Scientist: The target is a DUF1150 family protein from Alphaproteobacteria: MNTPFERFSPDQFAALGVDRLAYVRPAIVDGCNVYTIHNADGNKIGMMAERDIAFAAVKQHDMEPVSVH

The starting binder is a nanobody: QVQLQESGGGSVQPGGSLTLSCAASGYTDNILAMGWFRQAPGKENEGVAAIFADTGRTTYADSVKGRFTISRDNAKDTVYLRMNSLKPEDTAIYYCASKSVPEGTDSVKDYWGQGTQVTVSS

Co-folded model of the target and the binder:
């Protein structure tokens, strides 16, 4: 059952600033362990060799980083 | 994939306090943020408070700053909203929500609870 809430308030997390998050996920690219960076819509926006570097890059762009598996 | 269940709602007099709880279950591994939202009769939904999963950073609506505190139990996938100095205008149905990455996807989806009533009146 869809709640009416989802249809009426797509921007409510945005009003609290949560749309400015990016999540960081471990991945394997060309046999190498890397971390992909995704925006709040799930679109890949970057990739770094290490998690802490990915977190720093997210913070440099005024976004809140979150780890995801 | 995520189910959210609110509890702790009720009736209090102005100036009173309540603490709401929201338990997350199902696939909870990739919750990015959790928050509280409310809807008063005849009004649009408004965001109340949010907490980011990894950093624990919190945000609040201006109307509740200094009175409400959101917190999270790291071990239980439960968030709380401690509401102090309650006013009649805080009367609303309060909904818990999560922004999460569903299992097997890169997408981000919002999940909502069923709501719990808070009534502040003399």
């Amino acid at each position: 059952m869809n709640t009416p809430f989802e249809r009426f308030s797509p921007d409510q997390f945005a009003a609290l600033g949560v749309d400015r998050l990016a999540y960081v996920r471990p991945a394997i690219v060309d046999g190498c362990n890397v971390y992909t960076i995704h925006n709040a819509d799930g679109n890949k926006i970057g990739m770094m060799a290490e998690r802490d570097i990915a977190f720093a890059a997210v913070k440099q762009h005024d976004m809140e980083p979150v780890s995801v598996h | 994939q995520v189910q959210l269940q609110e509890s702790g709602g009720g009736s209090v007099q102005p100036g009173g306090s309540l603490t709401l709880s929201c338990a997350a279950s199902g696939y909870t591994d990739n919750i990015l943020a959790m928050g509280w939202f409310r809807q008063a009769p005849g009004k649009e939904n408004e965001g109340v408070a949010a907490i980011f999963a990894d950093t624990g950073r919190t945000t609040y609506a201006d109307s509740v700053k200094g009175r409400f505190t959101i917190s999270r139990d790291n071990a239980k996938d439960t968030v709380y909203l401690r509401m102090n100095s309650l006013k009649p205008e805080d009367t609303a149905i309060y909904y818990c929500a999560s922004k999460s990455v569903p299992e097997g996807t890169d997408s981000v989806k919002d999940y909502w609870g069923q709501g719990t009533q808070v009534t502040v009146s003399s």

Where do they meet?

Colleague: Numbering each chain sequentially, binder Phe37 and Ala50 cover target Leu16, and several binder residues surround target Phe13. CDR1 and CDR2 reach target Val18, Leu21, Glu64 and Val66, while CDR3 lies along target Tyr23 and Ala40. All structures and outcomes here are computed predictions rather than measurements.

Scientist: With that design as the parent, what does p.Asn30Thr + p.Thr59Ser do?

Colleague: Computed binding holds steady, so the parent stays. Binder Thr30 still touches target Val68 but lacks asparagine's hydrogen bond to the target His69 backbone. Binder Ser59 keeps the bond to the target Leu16 backbone and adds packing there.

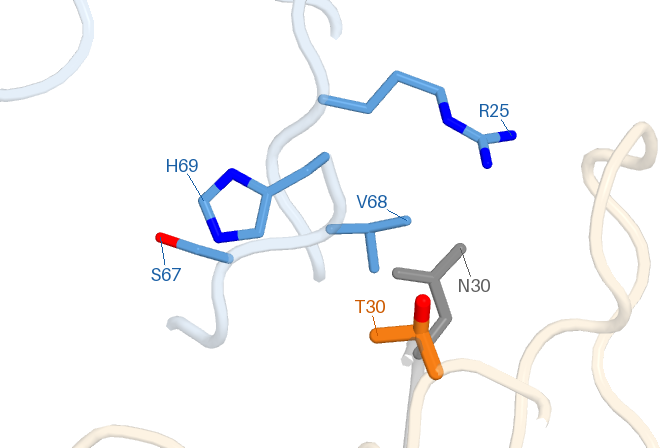
Binder p.Asn30Thr near target Val68 and His69, with the old side chain gray, the new one orange and target residues blue. These views use one predicted model apiece and draw its polar contacts as dashes; the discussion ignores those that don't recur across predictions.

Scientist: And p.Ala53Arg?

Colleague: It comes out level in the prediction and is not kept. Alanine only grazes target Val66, whereas arginine rests against it and hydrogen-bonds to the target Ser67 backbone. Binder Asp54 loses a bond to that same serine, perhaps cancelling the gain.

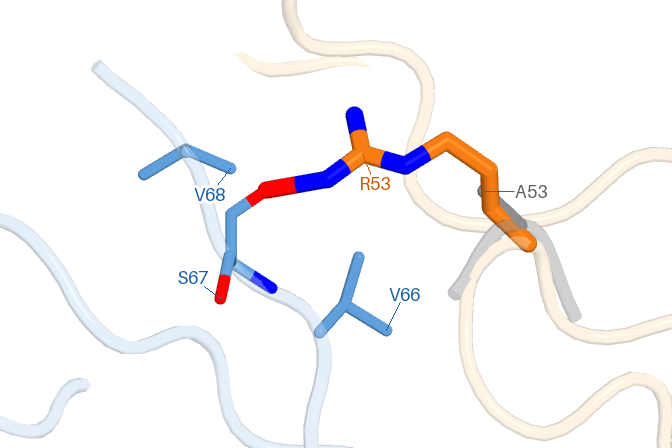
Binder p.Ala53Arg beside target Val66 and Ser67.

Scientist: What about p.Phe52Leu + p.Tyr111His?

Colleague: The modelled interaction gets weaker. In CDR2, Phe52 contacts target Val18, Leu21 and Glu64; leucine retains only the glutamate. Binder position 111 has no lasting contact either way, so lost hydrophobic packing is the likelier cause.

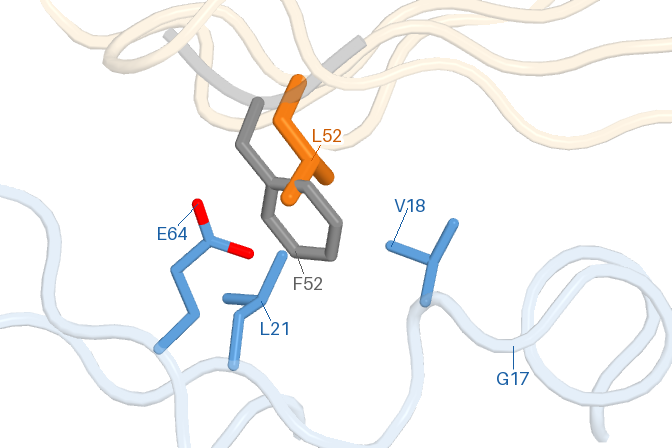
Binder p.Phe52Leu with target Val18, Leu21 and Glu64.

Scientist: How does p.Leu32Gly + p.Tyr111Phe fare?

Colleague: This mutant comes out behind in the prediction. Leu32 in CDR1 nestles among target Leu21, Tyr23 and Val66, while glycine, with no side chain, merely brushes the valine. Binder position 111 again makes no steady contact, suggesting that the cost lies in uncovering this hydrophobic patch.

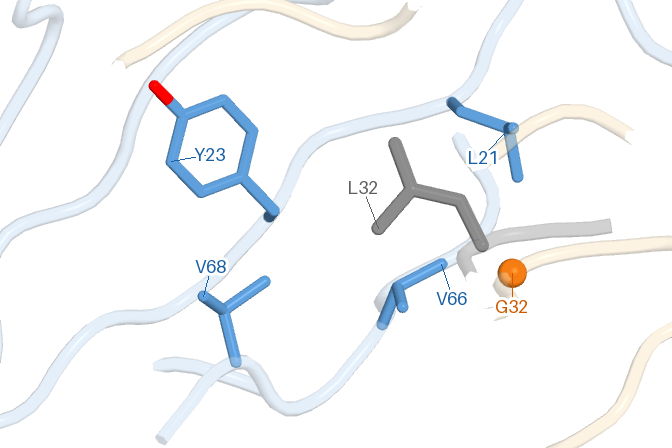
Binder p.Leu32Gly with target Leu21, Tyr23 and Val66.

Scientist: What happens with p.Val108Lys?

Colleague: Computed binding goes down. Val108 in CDR3 sits against target Tyr23, Ala40 and Asp41, but lysine finds no stable partner, even in that aspartate. The binder also loses hydrogen bonds to target Arg25 and His69. This spot appears to prefer a nonpolar side chain.

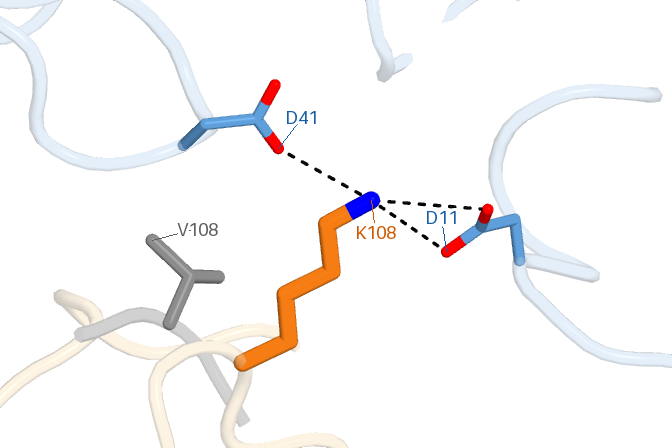
Binder p.Val108Lys with target Asp11 and Asp41, the old binder overlaid on the new pose.

Scientist: And p.Ser107Thr + p.Asp110Glu?

Colleague: Predicted binding is about the same, and neither edit is kept. Binder position 107 only skims the target with either residue. Binder Glu110 retains contact with target Phe13 and adds a hydrogen bond to the target Gln12 backbone, but approaches target Asp11, where repulsion may offset that bond.

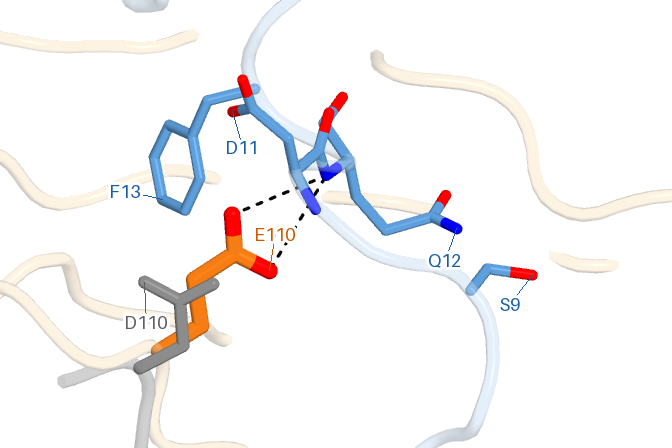
Binder p.Asp110Glu near target Asp11, Gln12 and Phe13.

Scientist: What does p.Phe52Val + p.Ala53Trp do?

Colleague: The modelled interaction gets stronger, and this mutant becomes the parent. Valine keeps phenylalanine's contacts with target Val18, Leu21 and Glu64, while tryptophan, like alanine, hardly reaches target Val66. Binder Ala33 and Ala50 now meet target Phe13, although binder Asn30 loses its contacts. The smaller valine may let the surfaces settle closer, but neither edit can be credited alone.

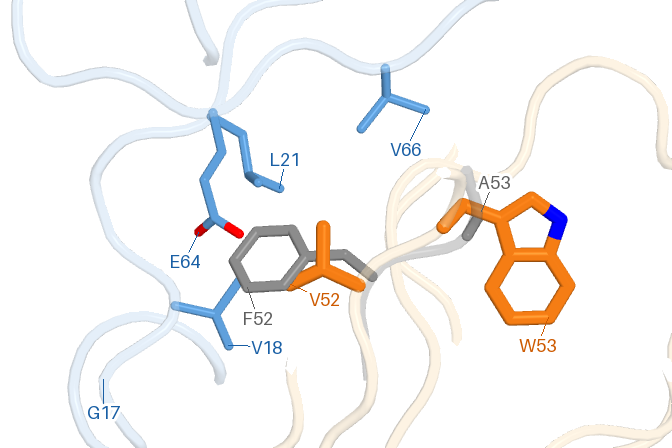
Binder p.Phe52Val + p.Ala53Trp with target Val18, Leu21, Glu64 and Val66.

Scientist: What about p.Leu32Lys?

Colleague: Computed binding drops sharply. Leucine covers target Leu21, Tyr23 and Val66; with lysine, the binder cannot be placed reliably. There are no new contacts to interpret, but burying a charge in that patch is probably costly.

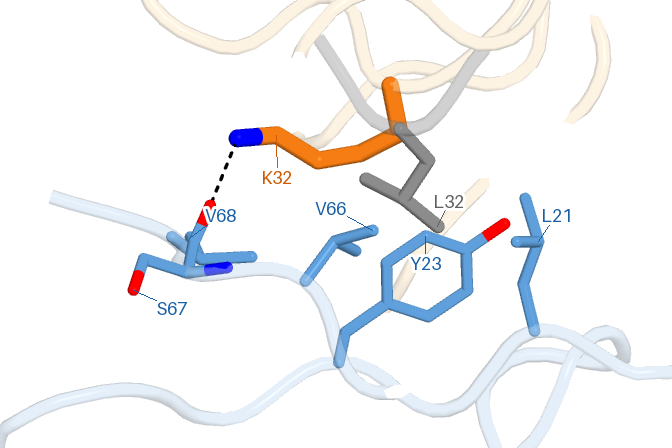
Binder p.Leu32Lys with target Leu21, Tyr23 and Val66.

Scientist: And p.Val52Gln + p.Asp54Val?

Colleague: The pair is expected to hurt badly. Binder Gln52 keeps target Leu21 but lets go of Val18 and Glu64. Binder Val54 still touches target Val66 but cannot make aspartate's hydrogen bond to the target Ser67 backbone. Either loss could contribute.

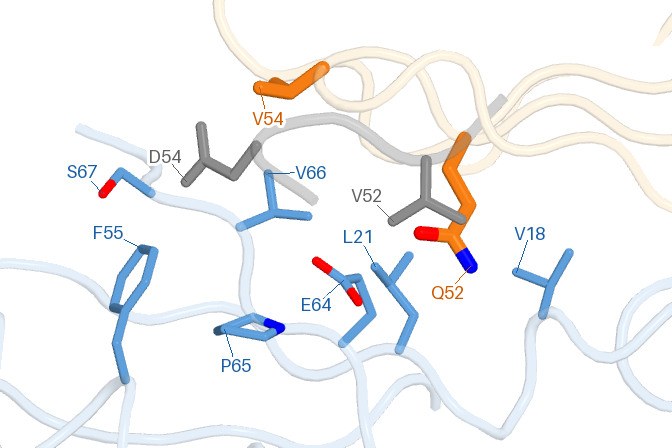
Binder p.Val52Gln + p.Asp54Val with target Val18, Leu21, Glu64, Val66 and Ser67.

Scientist: How does p.Trp53Arg + p.Val101Ile compare?

Colleague: It ties in the prediction, so the parent stays. Arginine again bonds to the target Ser67 backbone, and Ile101 in CDR3 adds target Val68 to valine's contact with target Tyr23. Meanwhile binder Ala33 leaves target Phe13 and binder Asp29 leaves target His69, so gains and losses may balance.

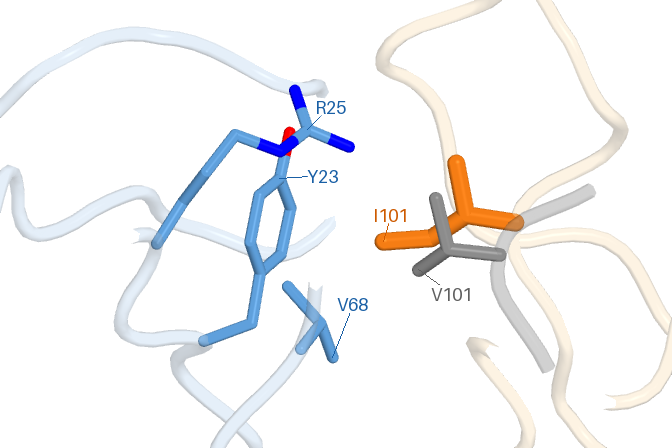
Binder p.Val101Ile with target Tyr23, Arg25 and Val68.

Scientist: What happens with p.Val108Met?

Colleague: Computed binding goes up, making this the parent. Methionine keeps valine's contacts with target Tyr23 and Ala40 and extends to target Leu21 and Ala22, while its backbone hydrogen-bonds to that of target Ala40. Binder Ser107 also gains a bond to the target Asp41 backbone. A long, flexible, nonpolar side chain seems to fill space that valine cannot reach and charged lysine does not suit.

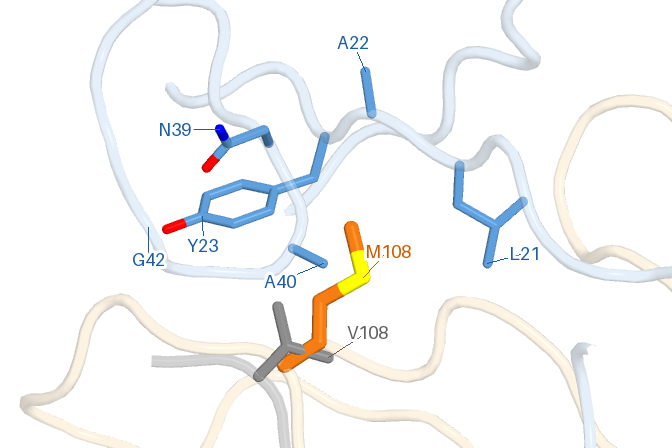
Binder p.Val108Met with target Leu21, Ala22, Tyr23 and Ala40.

Scientist: And p.Ala50Leu?

Colleague: It comes out far behind in the prediction. Alanine touches target Phe13, and leucine adds target Leu16 and Val18. However, binder Val52 loses target Val18, and binder Thr55 and Arg57 lose hydrogen bonds to target Glu64 and Gly17, respectively. The added bulk probably pushes the rest of CDR2 out of place.

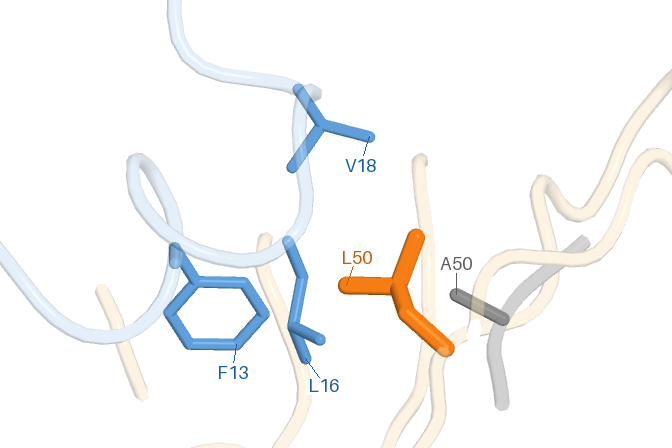
Binder p.Ala50Leu with target Phe13, Leu16 and Val18.

Scientist: What about p.Asn30Val + p.Val52Ser?

Colleague: The modelled interaction gets much weaker, and no dependable arrangement emerges. In the parent, Asn30 touches target Val68, and Val52 touches target Val18 and Glu64. Small, polar serine may cover that surface poorly, though the two edits cannot be separated.

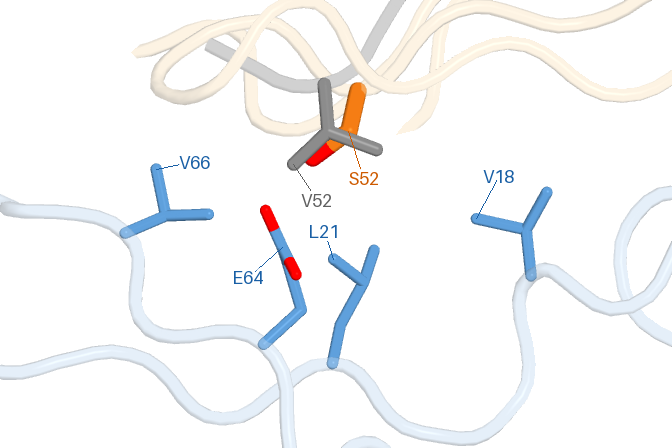
Binder p.Val52Ser with target Val18, Leu21 and Glu64.

Scientist: How does p.Thr55Ser + p.Asp106Lys fare?

Colleague: It scores above the parent in predicted binding and replaces it. Binder Ser55 loses threonine's hydrogen bond to target Glu64. Binder Lys106 gives up aspartate's salt bridge with target Arg25, keeping its backbone bond to target Tyr23 and its contact with target Gly42. These contacts do not explain the gain.

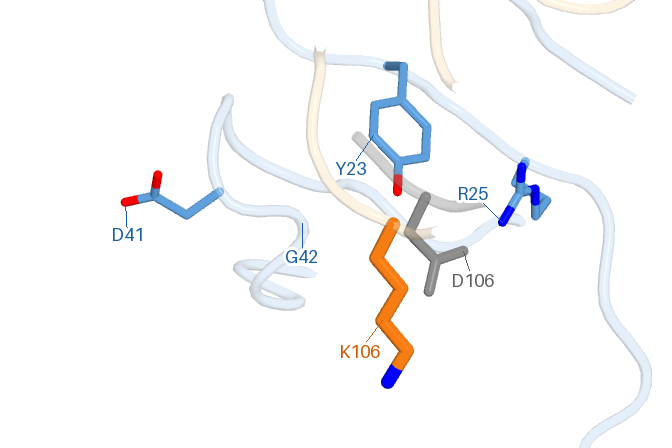
Binder p.Asp106Lys with target Tyr23, Arg25, Asp41 and Gly42.

Scientist: And p.Ala33Met + p.Val52Arg?

Colleague: Computed binding falls steeply. Binder Met33 reaches beyond target Phe13 to Val18 and Leu21, and binder Arg52 adds a salt bridge with target Glu64. Yet binder Leu32 loses target Leu21, and binder Arg57 loses its bond to target Gly17 and nears the like-charged target Lys59. The larger residues may be crowding out their neighbours.

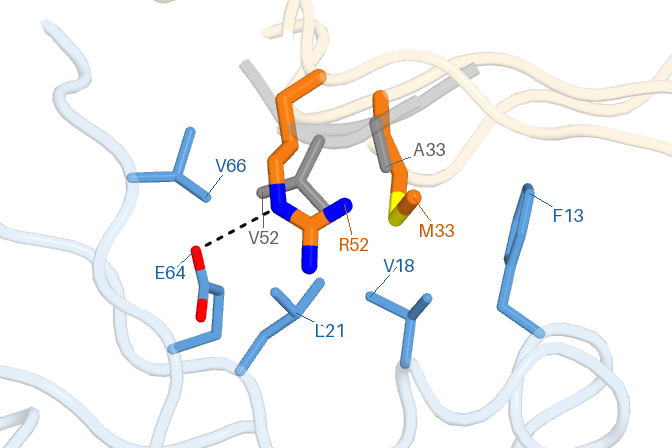
Binder p.Ala33Met + p.Val52Arg with target Phe13, Val18, Leu21 and Glu64.

Scientist: What does p.Ser107Pro + p.Met108Val do?

Colleague: It is expected to hurt. Proline cannot donate a hydrogen bond, and serine's bond to the target Asp41 backbone disappears. Valine touches target Tyr23 and Ala40 but lacks methionine's reach to target Leu21 and Ala22, consistent with their earlier comparison.

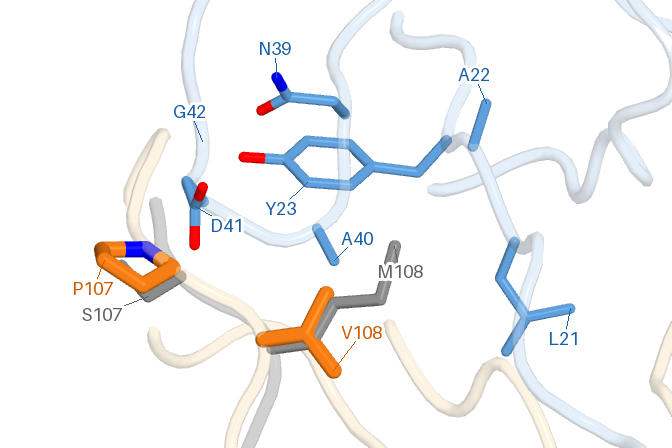
Binder p.Ser107Pro + p.Met108Val with target Leu21, Ala22, Ala40 and Asp41.

Scientist: What about p.Met34Trp + p.Ser107Lys?

Colleague: This mutant scores below the parent in the prediction. Binder position 34 only grazes target Phe13 with either residue. Lysine stays against target Asp41 but loses serine's hydrogen bond and forms no salt bridge. That loss may matter, as may tryptophan's bulk within the nanobody.

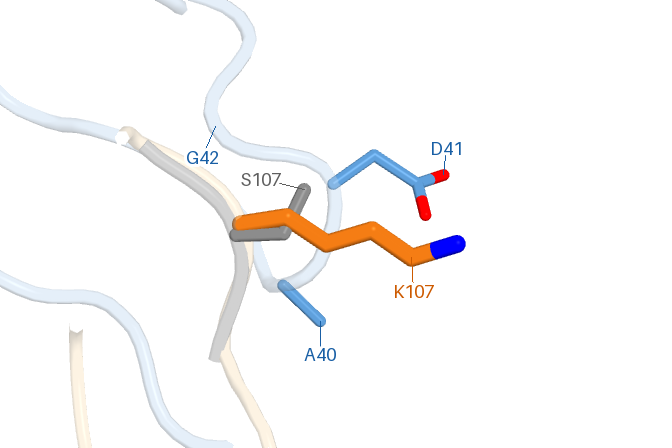
Binder p.Ser107Lys beside target Ala40, Asp41 and Gly42.

Scientist: And p.Asp29Thr + p.Asp54Met?

Colleague: The modelled interaction is essentially unchanged, so the parent stays. Binder position 29 loses a faint contact with target His69. Binder Met54 trades aspartate's salt bridge with target Arg51 and bond to target Ser67 for packing across target Phe55, Val66 and Ser67, apparently an even exchange.

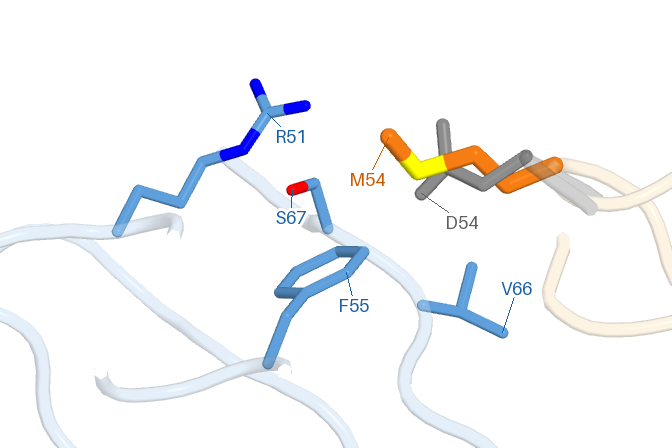
Binder p.Asp54Met with target Arg51, Phe55, Val66 and Ser67.

Scientist: Which design is best overall?

Colleague: The one carrying p.Phe52Val + p.Ala53Trp + p.Thr55Ser + p.Asp106Lys + p.Val108Met comes out far ahead of the start in the prediction, with a confidently modelled interface: QVQLQESGGGSVQPGGSLTLSCAASGYTDNILAMGWFRQAPGKENEGVAAIVWDSGRTTYADSVKGRFTISRDNAKDTVYLRMNSLKPEDTAIYYCASKSVPEGTKSMKDYWGQGTQVTVSS

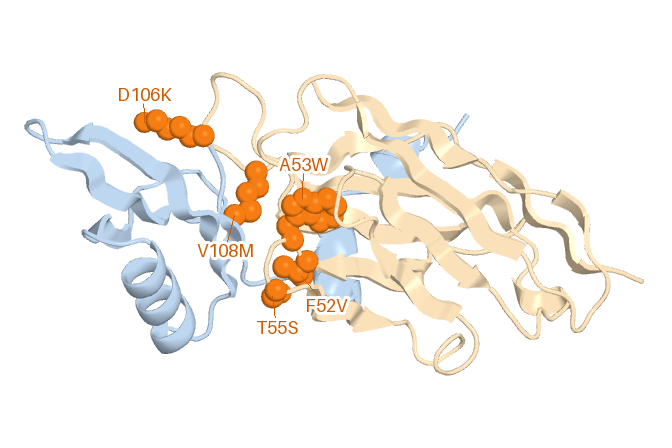
The final complex, with the target pale blue, the binder pale orange and side chains that differ from the start as orange spheres.

Scientist: So what does this target want from a binder?

Colleague: The predictions favor closely fitted hydrophobic side chains: binder Leu32 on target Leu21 and Val66, binder Val52 on target Val18, and binder Met108 on target Leu21, Ala22 and Ala40. Binder Phe37, Ala33 and Ala50 cover target Phe13, and both alanines seem best left small. Shape appears to matter too, since the mutant with binder Leu52 falls behind.

Around that core, they favor hydrogen bonds to the target backbone, from binder Ser107 to target Asp41 and from binder Arg57 to target Gly17. Binder position 53 tolerates varied side chains, and the salt bridges from 54 and 106 look dispensable. They disfavor lysine at binder 32 or 108 and bulk at 50. With less certainty, because those edits come in pairs, they also disfavor glycine at 32, bulk at 33, polar or charged residues at 52, and proline or lysine at 107.